The target is an HPr-rel-A system PqqD family protein from Pseudorhodoferax sp. Leaf274.

Target sequence: MWRVHPDARLRMRHWGDESVVYHGASGSTHRLALPVGEMLELLQSVQATPEQISERIDLDRGDVDQVLQEMLRLGIAERL

Starting nanobody, numbered sequentially along the chain: QVQLVESGGGVVQTGDSLMLSCTVSGHLSDNNIAGWFRQTPRKQREFVAAISGLFRHTIYGNSVKGRFTVSRDNAKNMVYLRMNSLKPEDTAVYFCAVGDSLIDIYVRPEEYDYWGQGTQVTVSS

The two are predicted to dock like this:
């Protein structure tokens, strides 16, 4: 199970095929492809397994796993 | 440790097409974003195009959108820029660049870690 880290304080805006995400805890700003932004929006609303994310957003499981590990490294997401 | 070499530049006429290639001596992977920049003597380095490693998301500078296409082949360690409908304003030295990013899209030169030497493109009117 994965979720957005409760202390991340994300602020997101979407336009076109991209999202801009402000990560309040680190002060970093990320410009992300749409699928990554969709993953973050989902995980802000619910806790989910990688399989549930893959199905909901129609992404390859391997790609989802890579993004989740990077979000963990950045402090944006955590594994329960 | 990573070296980039651009090729395919030259002198062409207005309206022509040209393809630039960038050979990456290191391992090009999903953890890398690749980009193209260009520079003339009178202007700052301008963002042209980028392609992310994961998802192959592309983004273009406004002046080239619809005319240029960026692509990559990680297995061959190659990055490409196809330039169609060339104009005299496209005359510049074109630089290939690579940055360390799985999910971020970089459009600013300072976000890229490795740079090629550049290849000249000259578009005659």
């Amino acid at each position: 199970m994965w979720r957005v880290h409760p202390d991340a304080r994300l602020r997101m805006r979407h336009w076109g095929d991209e999202s801009v995400v402000y990560h309040g805890a680190s002060g970093s700003t990320h410009r992300l492809a749409l699928p990554v932004g969709e993953m973050l929006e989902l995980l802000q609303s619910v806790q989910a397994t990688p399989e549930q994310i893959s199905e909901r957003i129609d992404l390859d499981r391997g790609d989802v796993d890579q993004v989740l590990q990077e979000m963990l490294r950045l402090g944006i997401a955590e594994r329960l | 440790q990573v070296q980039l070499v651009e090729s395919g530049g030259g002198v062409v006429q207005t309206g022509d097409s040209l393809m630039l290639s960038c050979t990456v001596s290191g391992h090009l992977s999903d953890n890398n974003i690749a980009g193209w920049f260009r520079q003339t003597p009178r202007k700052q380095r301008e963002f042209v195009a980028a392609i992310s490693g994961l998802f192959r998301h592309t983004i273009y500078g406004n002046s080239v959108k619809g005319r240029f296409t960026v692509s990559r082949d990680n297995a061959k360690n190659m990055v490409y820029l196809r330039m169609n409908s060339l104009k005299p304003e496209d005359t510049a030295v074109y630089f290939c660049a690579v940055g360390d990013s799985l999910i971020d899209i970089y459009v600013r030169p300072e976000e890229y870690d490795y740079w090629g030497q550049g290849t000249q493109v000259t578009v005659s009117s």

Every structure and binding outcome here is a computed prediction, and none has been measured.

Q: The starting design is the first reference. Its D104, in CDR3, lies against target H30 and hydrogen-bonds to it. Is the D104G variant predicted to bind worse than the reference?

A: Yes, far worse, and the reference stays. The variant cannot be placed reliably on the target. Glycine removes the side chain that meets H30 and makes the backbone more flexible, and either effect could be responsible.

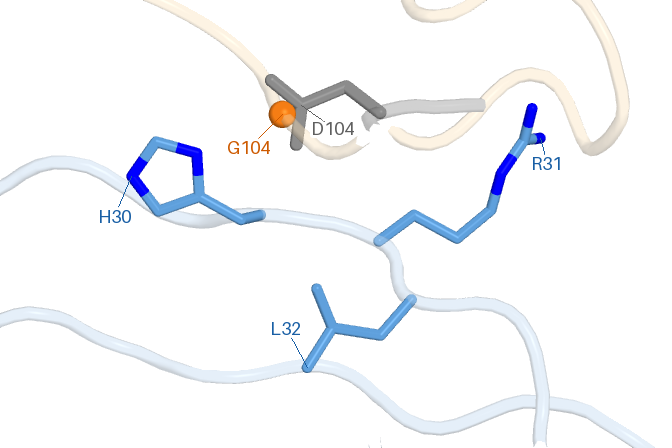
D104G is shown with the old side chain in gray, the new residue in orange and target H30, R31 and L32 in blue. These views use one predicted model apiece and draw its polar contacts as dashes; a bond that most other predictions lack is treated as absent in the text.

Q: Binder F55, in CDR2, nestles among target V36, L59, D63 and V67. Should the F55R variant bind better or worse than the reference?

A: Worse; predicted binding drops sharply, and F55 is kept. No dependable binding arrangement emerges. The site is largely hydrophobic, so burying a charge there probably costs more than nearby target D63 can repay.

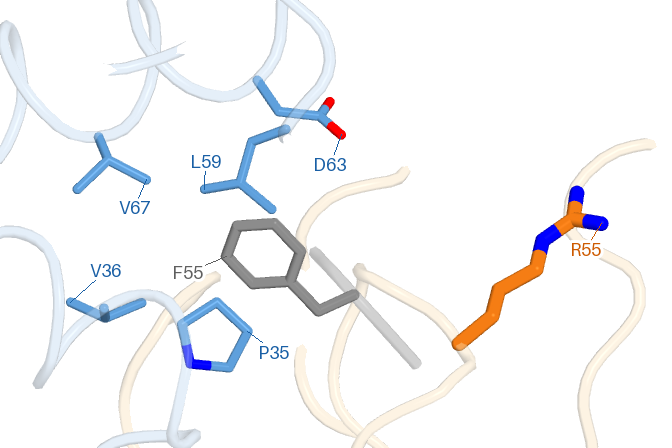
F55R is overlaid on the reference pose, with target P35, V36, L59, D63 and V67.

Q: Binder I103, in CDR3, contacts target L32, V67 and E70. What happens to affinity when I103Y is introduced?

A: Predicted affinity falls steeply, so I103 remains. The modelled complex is too uncertain to reveal new contacts. A large ring with a polar tip may not fit the space that compact, branched isoleucine occupies.

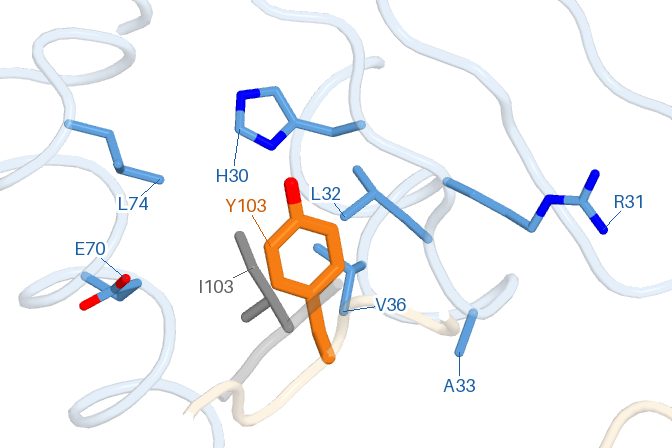
I103Y is overlaid on the reference pose, near target residues including L32, V36, E70 and L74.

Q: Binder I59, in CDR2, rests against R31 on a target strand. Is I59L likely to strengthen binding?

A: No, it is predicted to weaken it, and the reference is unchanged. The leucine only grazes target E18. Elsewhere, binder I103 gains contact with target V36, while binder I105 loses target L32. Since leucine and isoleucine are similar in size and hydrophobicity, the different branching may be disturbing the neighboring fit.

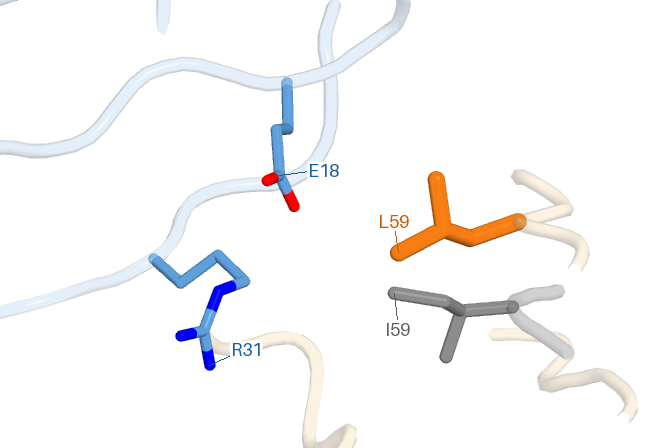
I59L appears beside target E18 and R31.

Q: The ring of binder F55 sits against target V36, L59, D63 and V67. Is the F55S variant predicted to bind worse than the reference?

A: Yes, much worse, and it is discarded. Its position on the target is uncertain. Small, polar serine probably leaves most of the hydrophobic patch uncovered. Together with the arginine result, this suggests a need for nonpolar bulk.

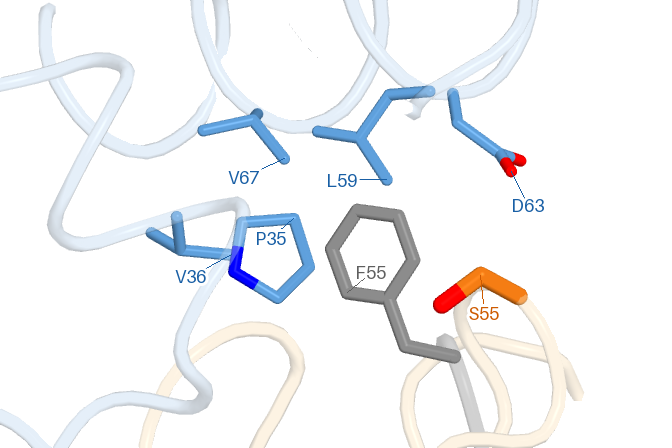
F55S is shown with target P35, V36, L59, D63 and V67.

Q: Binder I59 still leans on target R31. Should the I59P variant bind better or worse than the reference?

A: Better; predicted binding improves greatly, and I59P enters the reference. Proline only brushes target E18 and R31, and binder I103 gains target V36. That gain also comes with leucine, so it cannot explain the result alone. Proline may hold the backbone in a favorable shape, and unlike leucine it preserves the contact between binder I105 and target L32.

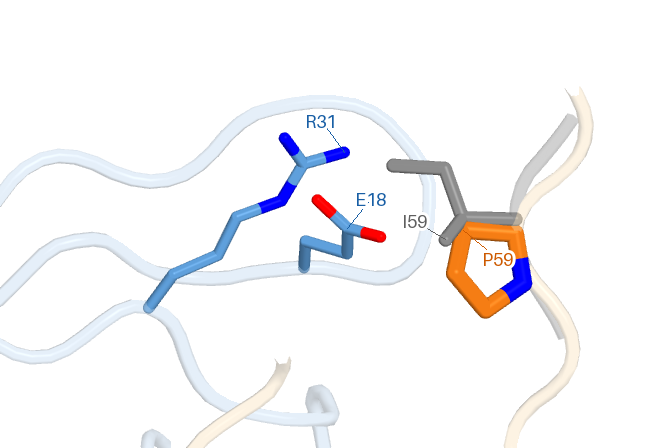
I59P appears beside target E18 and R31.

Q: Binder D104 touches target H30 and forms a hydrogen bond with it. What happens to affinity when D104E is introduced?

A: Predicted affinity falls, and D104 stays. Glutamate keeps both the packing and the hydrogen bond, so the contacts do not account for the decline. Its extra methylene may make the same interaction harder to achieve without strain.

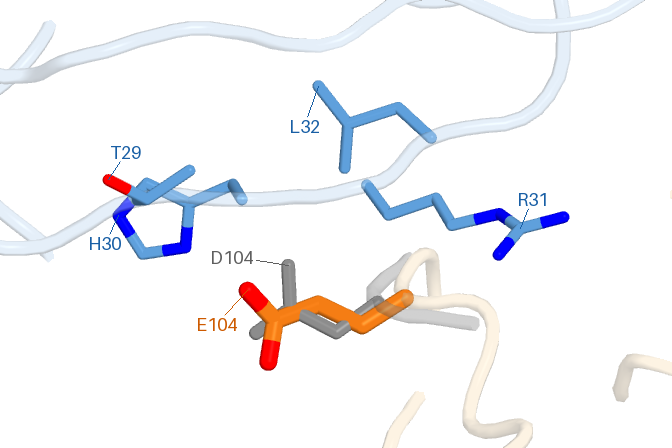
D104E is shown with target T29, H30, R31 and L32.

Q: Binder L102, in CDR3, lies along Q66 and E70 on a target helix. Is L102P likely to strengthen binding?

A: Yes, binding is predicted to improve, and L102P joins I59P in the reference. Proline keeps the contact with E70 but not Q66, and binder L54 loses its contact with target D63. Added packing is therefore an unlikely explanation. Proline restricts backbone rotation and may help set CDR3 in its bound shape.

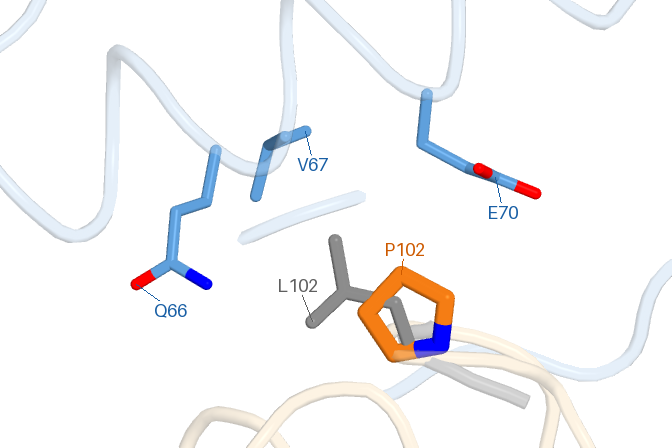
L102P is shown with target Q66, V67 and E70.

Q: In this new reference, binder D104 retains its packing and hydrogen bond with target H30. Is the D104T variant predicted to bind worse?

A: Yes, by a wide margin, and it is not kept. No trustworthy placement is found. Threonine can form hydrogen bonds, but it is neutral and branches close to the backbone. Alongside glycine and glutamate, it suggests that both the carboxylate and the reach of aspartate matter.

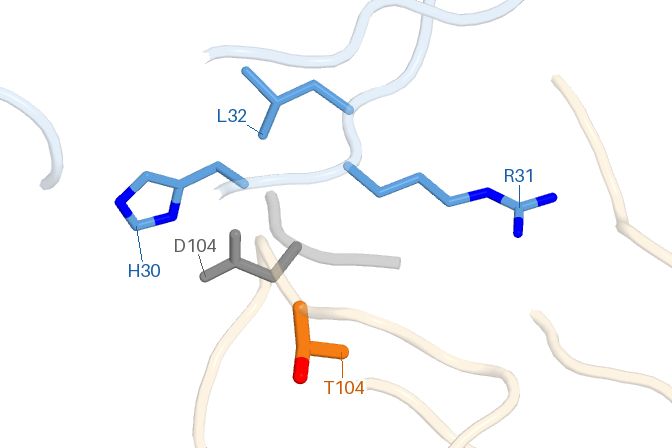
D104T is overlaid on the reference pose, with target H30, R31 and L32.

Q: Binder N31, in CDR1, makes only glancing contact with target Q66. Should the N31Q variant bind better or worse than the reference?

A: Neither; predicted binding is about the same, and N31 stays. The longer glutamine forms a hydrogen bond with Q66. Such a bond may bring little net benefit because it replaces bonds to water and ties down a flexible side chain.

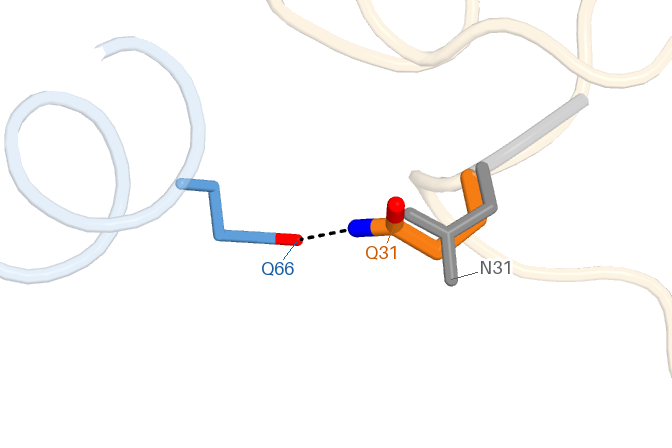
N31Q appears beside target Q66.

Q: Binder S52, in CDR2, has no consistent contact with the target. What happens to affinity when S52T is introduced?

A: Predicted affinity rises, and S52T is carried forward with both prolines. Threonine makes no lasting target contact either, and binder I105 loses a contact with target A33, so the contacts leave the gain unexplained. The added methyl group might steady CDR2 from within the nanobody.

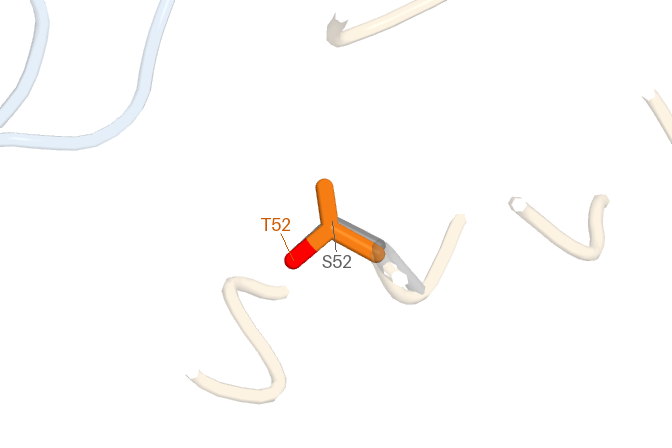
S52T is shown with no target residue near enough to be drawn.

Q: Binder L54, in CDR2, now rests on Q66 and V67 of the target helix. Is L54F likely to strengthen binding?

A: No, it is predicted to weaken it greatly, and L54 remains. The variant has no convincing bound arrangement. Phenylalanine is also hydrophobic, so shape is the likelier problem: a broad, rigid ring may not settle against the helix as leucine does.

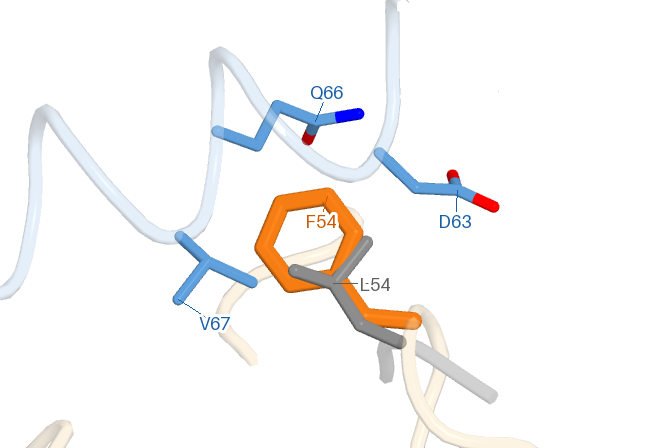
L54F is overlaid on the reference pose, with target D63, Q66 and V67.

Q: Binder I103 now fits among target L32, V36, V67 and E70. Is the I103M variant predicted to bind worse than the reference?

A: Yes, far worse, so isoleucine stays. The binder shifts on the target, and methionine touches V67 and E70 but not L32 or V36. With the tyrosine result, this suggests that isoleucine's branched shape anchors CDR3 between the target's strand and helices.

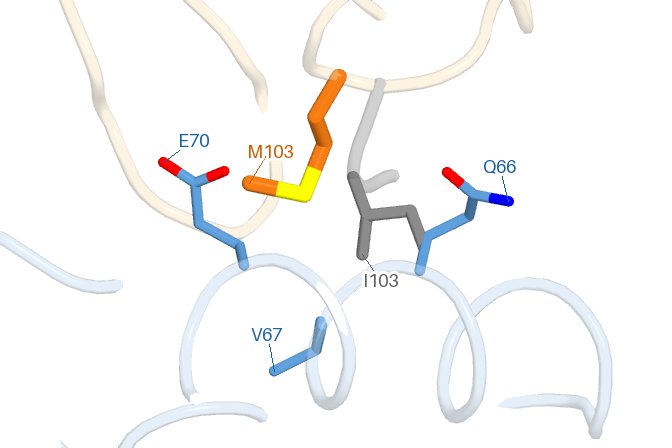
I103M is shown with target Q66, V67 and E70, with the reference binder overlaid on the variant's pose.

Q: Binder H57, in CDR2, contacts target D17, E18 and A33 and hydrogen-bonds to E18. Should the H57R variant bind better or worse than the reference?

A: Worse; predicted binding drops, and H57 is retained. Arginine still touches D17 and A33 and forms a salt bridge with D17, but it gives up E18. Binder F55 also loses a contact with target P35. The new charge pair apparently does not make up for histidine's fit.

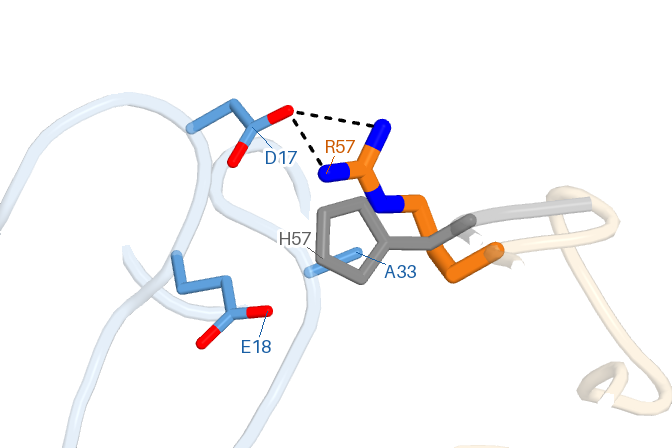
H57R is shown with target D17, E18 and A33.

Q: In the reference, binder F55 is surrounded by target P35, V36, L59, D63 and V67. What happens to affinity when F55Y is introduced?

A: Predicted affinity falls, and the substitution is dropped. Tyrosine keeps target V36, L59 and V67 and adds A33, but loses P35 and D63. Binder I103 trades target V36 for M71, and binder V107 picks up target R31. The ring probably preserves part of the fit, while making room for the hydroxyl rearranges nearby packing.

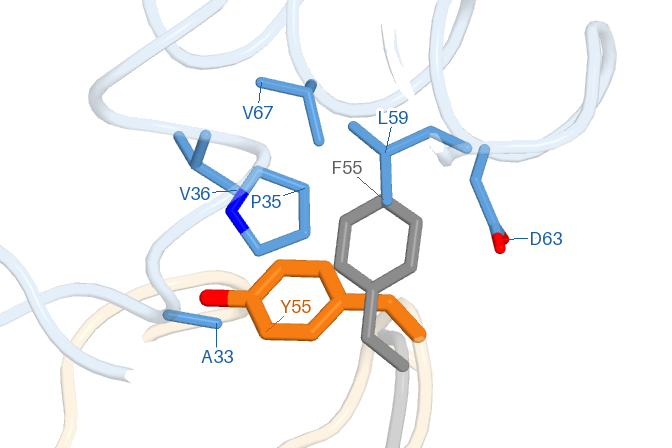
F55Y is shown with target A33, P35, V36, L59, D63 and V67.

Q: Binder L54 lies against target Q66 and V67. Is L54K likely to strengthen binding?

A: No, predicted binding is much weaker, and the reference holds. Lysine touches target D63 and Q66, making a salt bridge to the former and a hydrogen bond to the latter, but leaves V67. Binder F55 loses target P35, and binder I103 loses target V36. The lost hydrophobic packing seems to outweigh the polar gains.

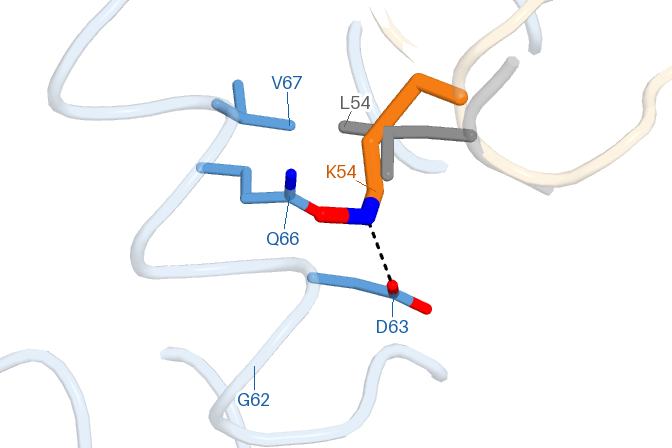
L54K is shown with target G62, D63, Q66 and V67.

Q: Binder L54 keeps its place on target Q66 and V67. Is the L54E variant predicted to bind worse than the reference?

A: Yes, far worse, and leucine stays. The complex cannot be modelled with any certainty. Glutamate probably covers V67 poorly, and its negative charge may be repelled by target D63.

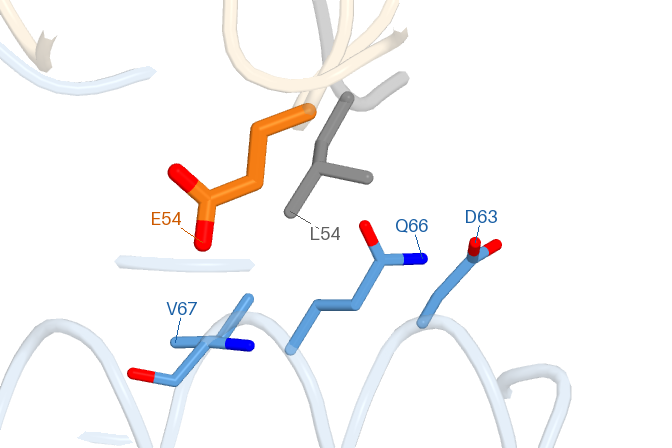
L54E is overlaid on the reference pose, with target D63, Q66 and V67.

The best design overall carries S52T, I59P and L102P. It is predicted to bind far better than the starting nanobody, and its interface is modelled with confidence.

Final sequence: QVQLVESGGGVVQTGDSLMLSCTVSGHLSDNNIAGWFRQTPRKQREFVAAITGLFRHTPYGNSVKGRFTVSRDNAKNMVYLRMNSLKPEDTAVYFCAVGDSPIDIYVRPEEYDYWGQGTQVTVSS

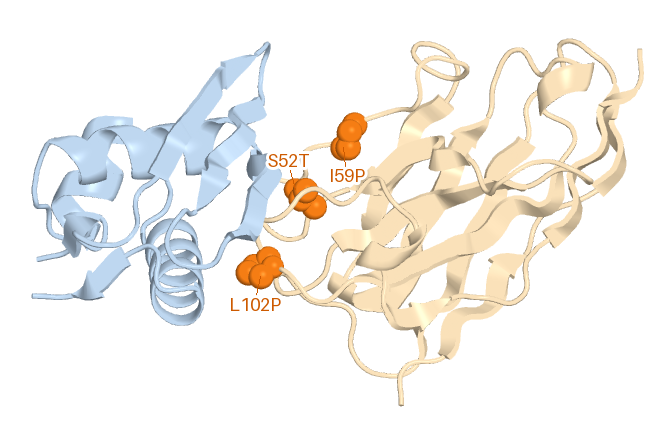
The whole final complex shows the target in pale blue and the binder in pale orange, with the side chains of S52T, I59P and L102P as orange spheres.

Against this target, the predictions favor closely fitted hydrophobic side chains at the center of the interface. Binder L54 covers target Q66 and V67, binder F55 fills the patch around target P35, V36, L59, D63 and V67, and binder I103 spans target L32, V36, V67 and E70. Beside them, the favored polar contacts are hydrogen bonds from binder H57 to target E18 and from binder D104 to target H30. Binder I105, never varied here, adds packing and a backbone-to-backbone hydrogen bond with target R31.

The predicted gains come from binder positions with little or no direct contact: threonine at 52 and proline at 59 and 102, which plausibly support the loops' shapes. The predictions disfavor a charge or a phenyl ring at binder position 54, added polarity at 55, arginine at 57, a bulkier or unbranched side chain at 103, and even a conservative replacement of aspartate at 104. They favor preserving the existing fit over trading it for a new salt bridge or hydrogen bond.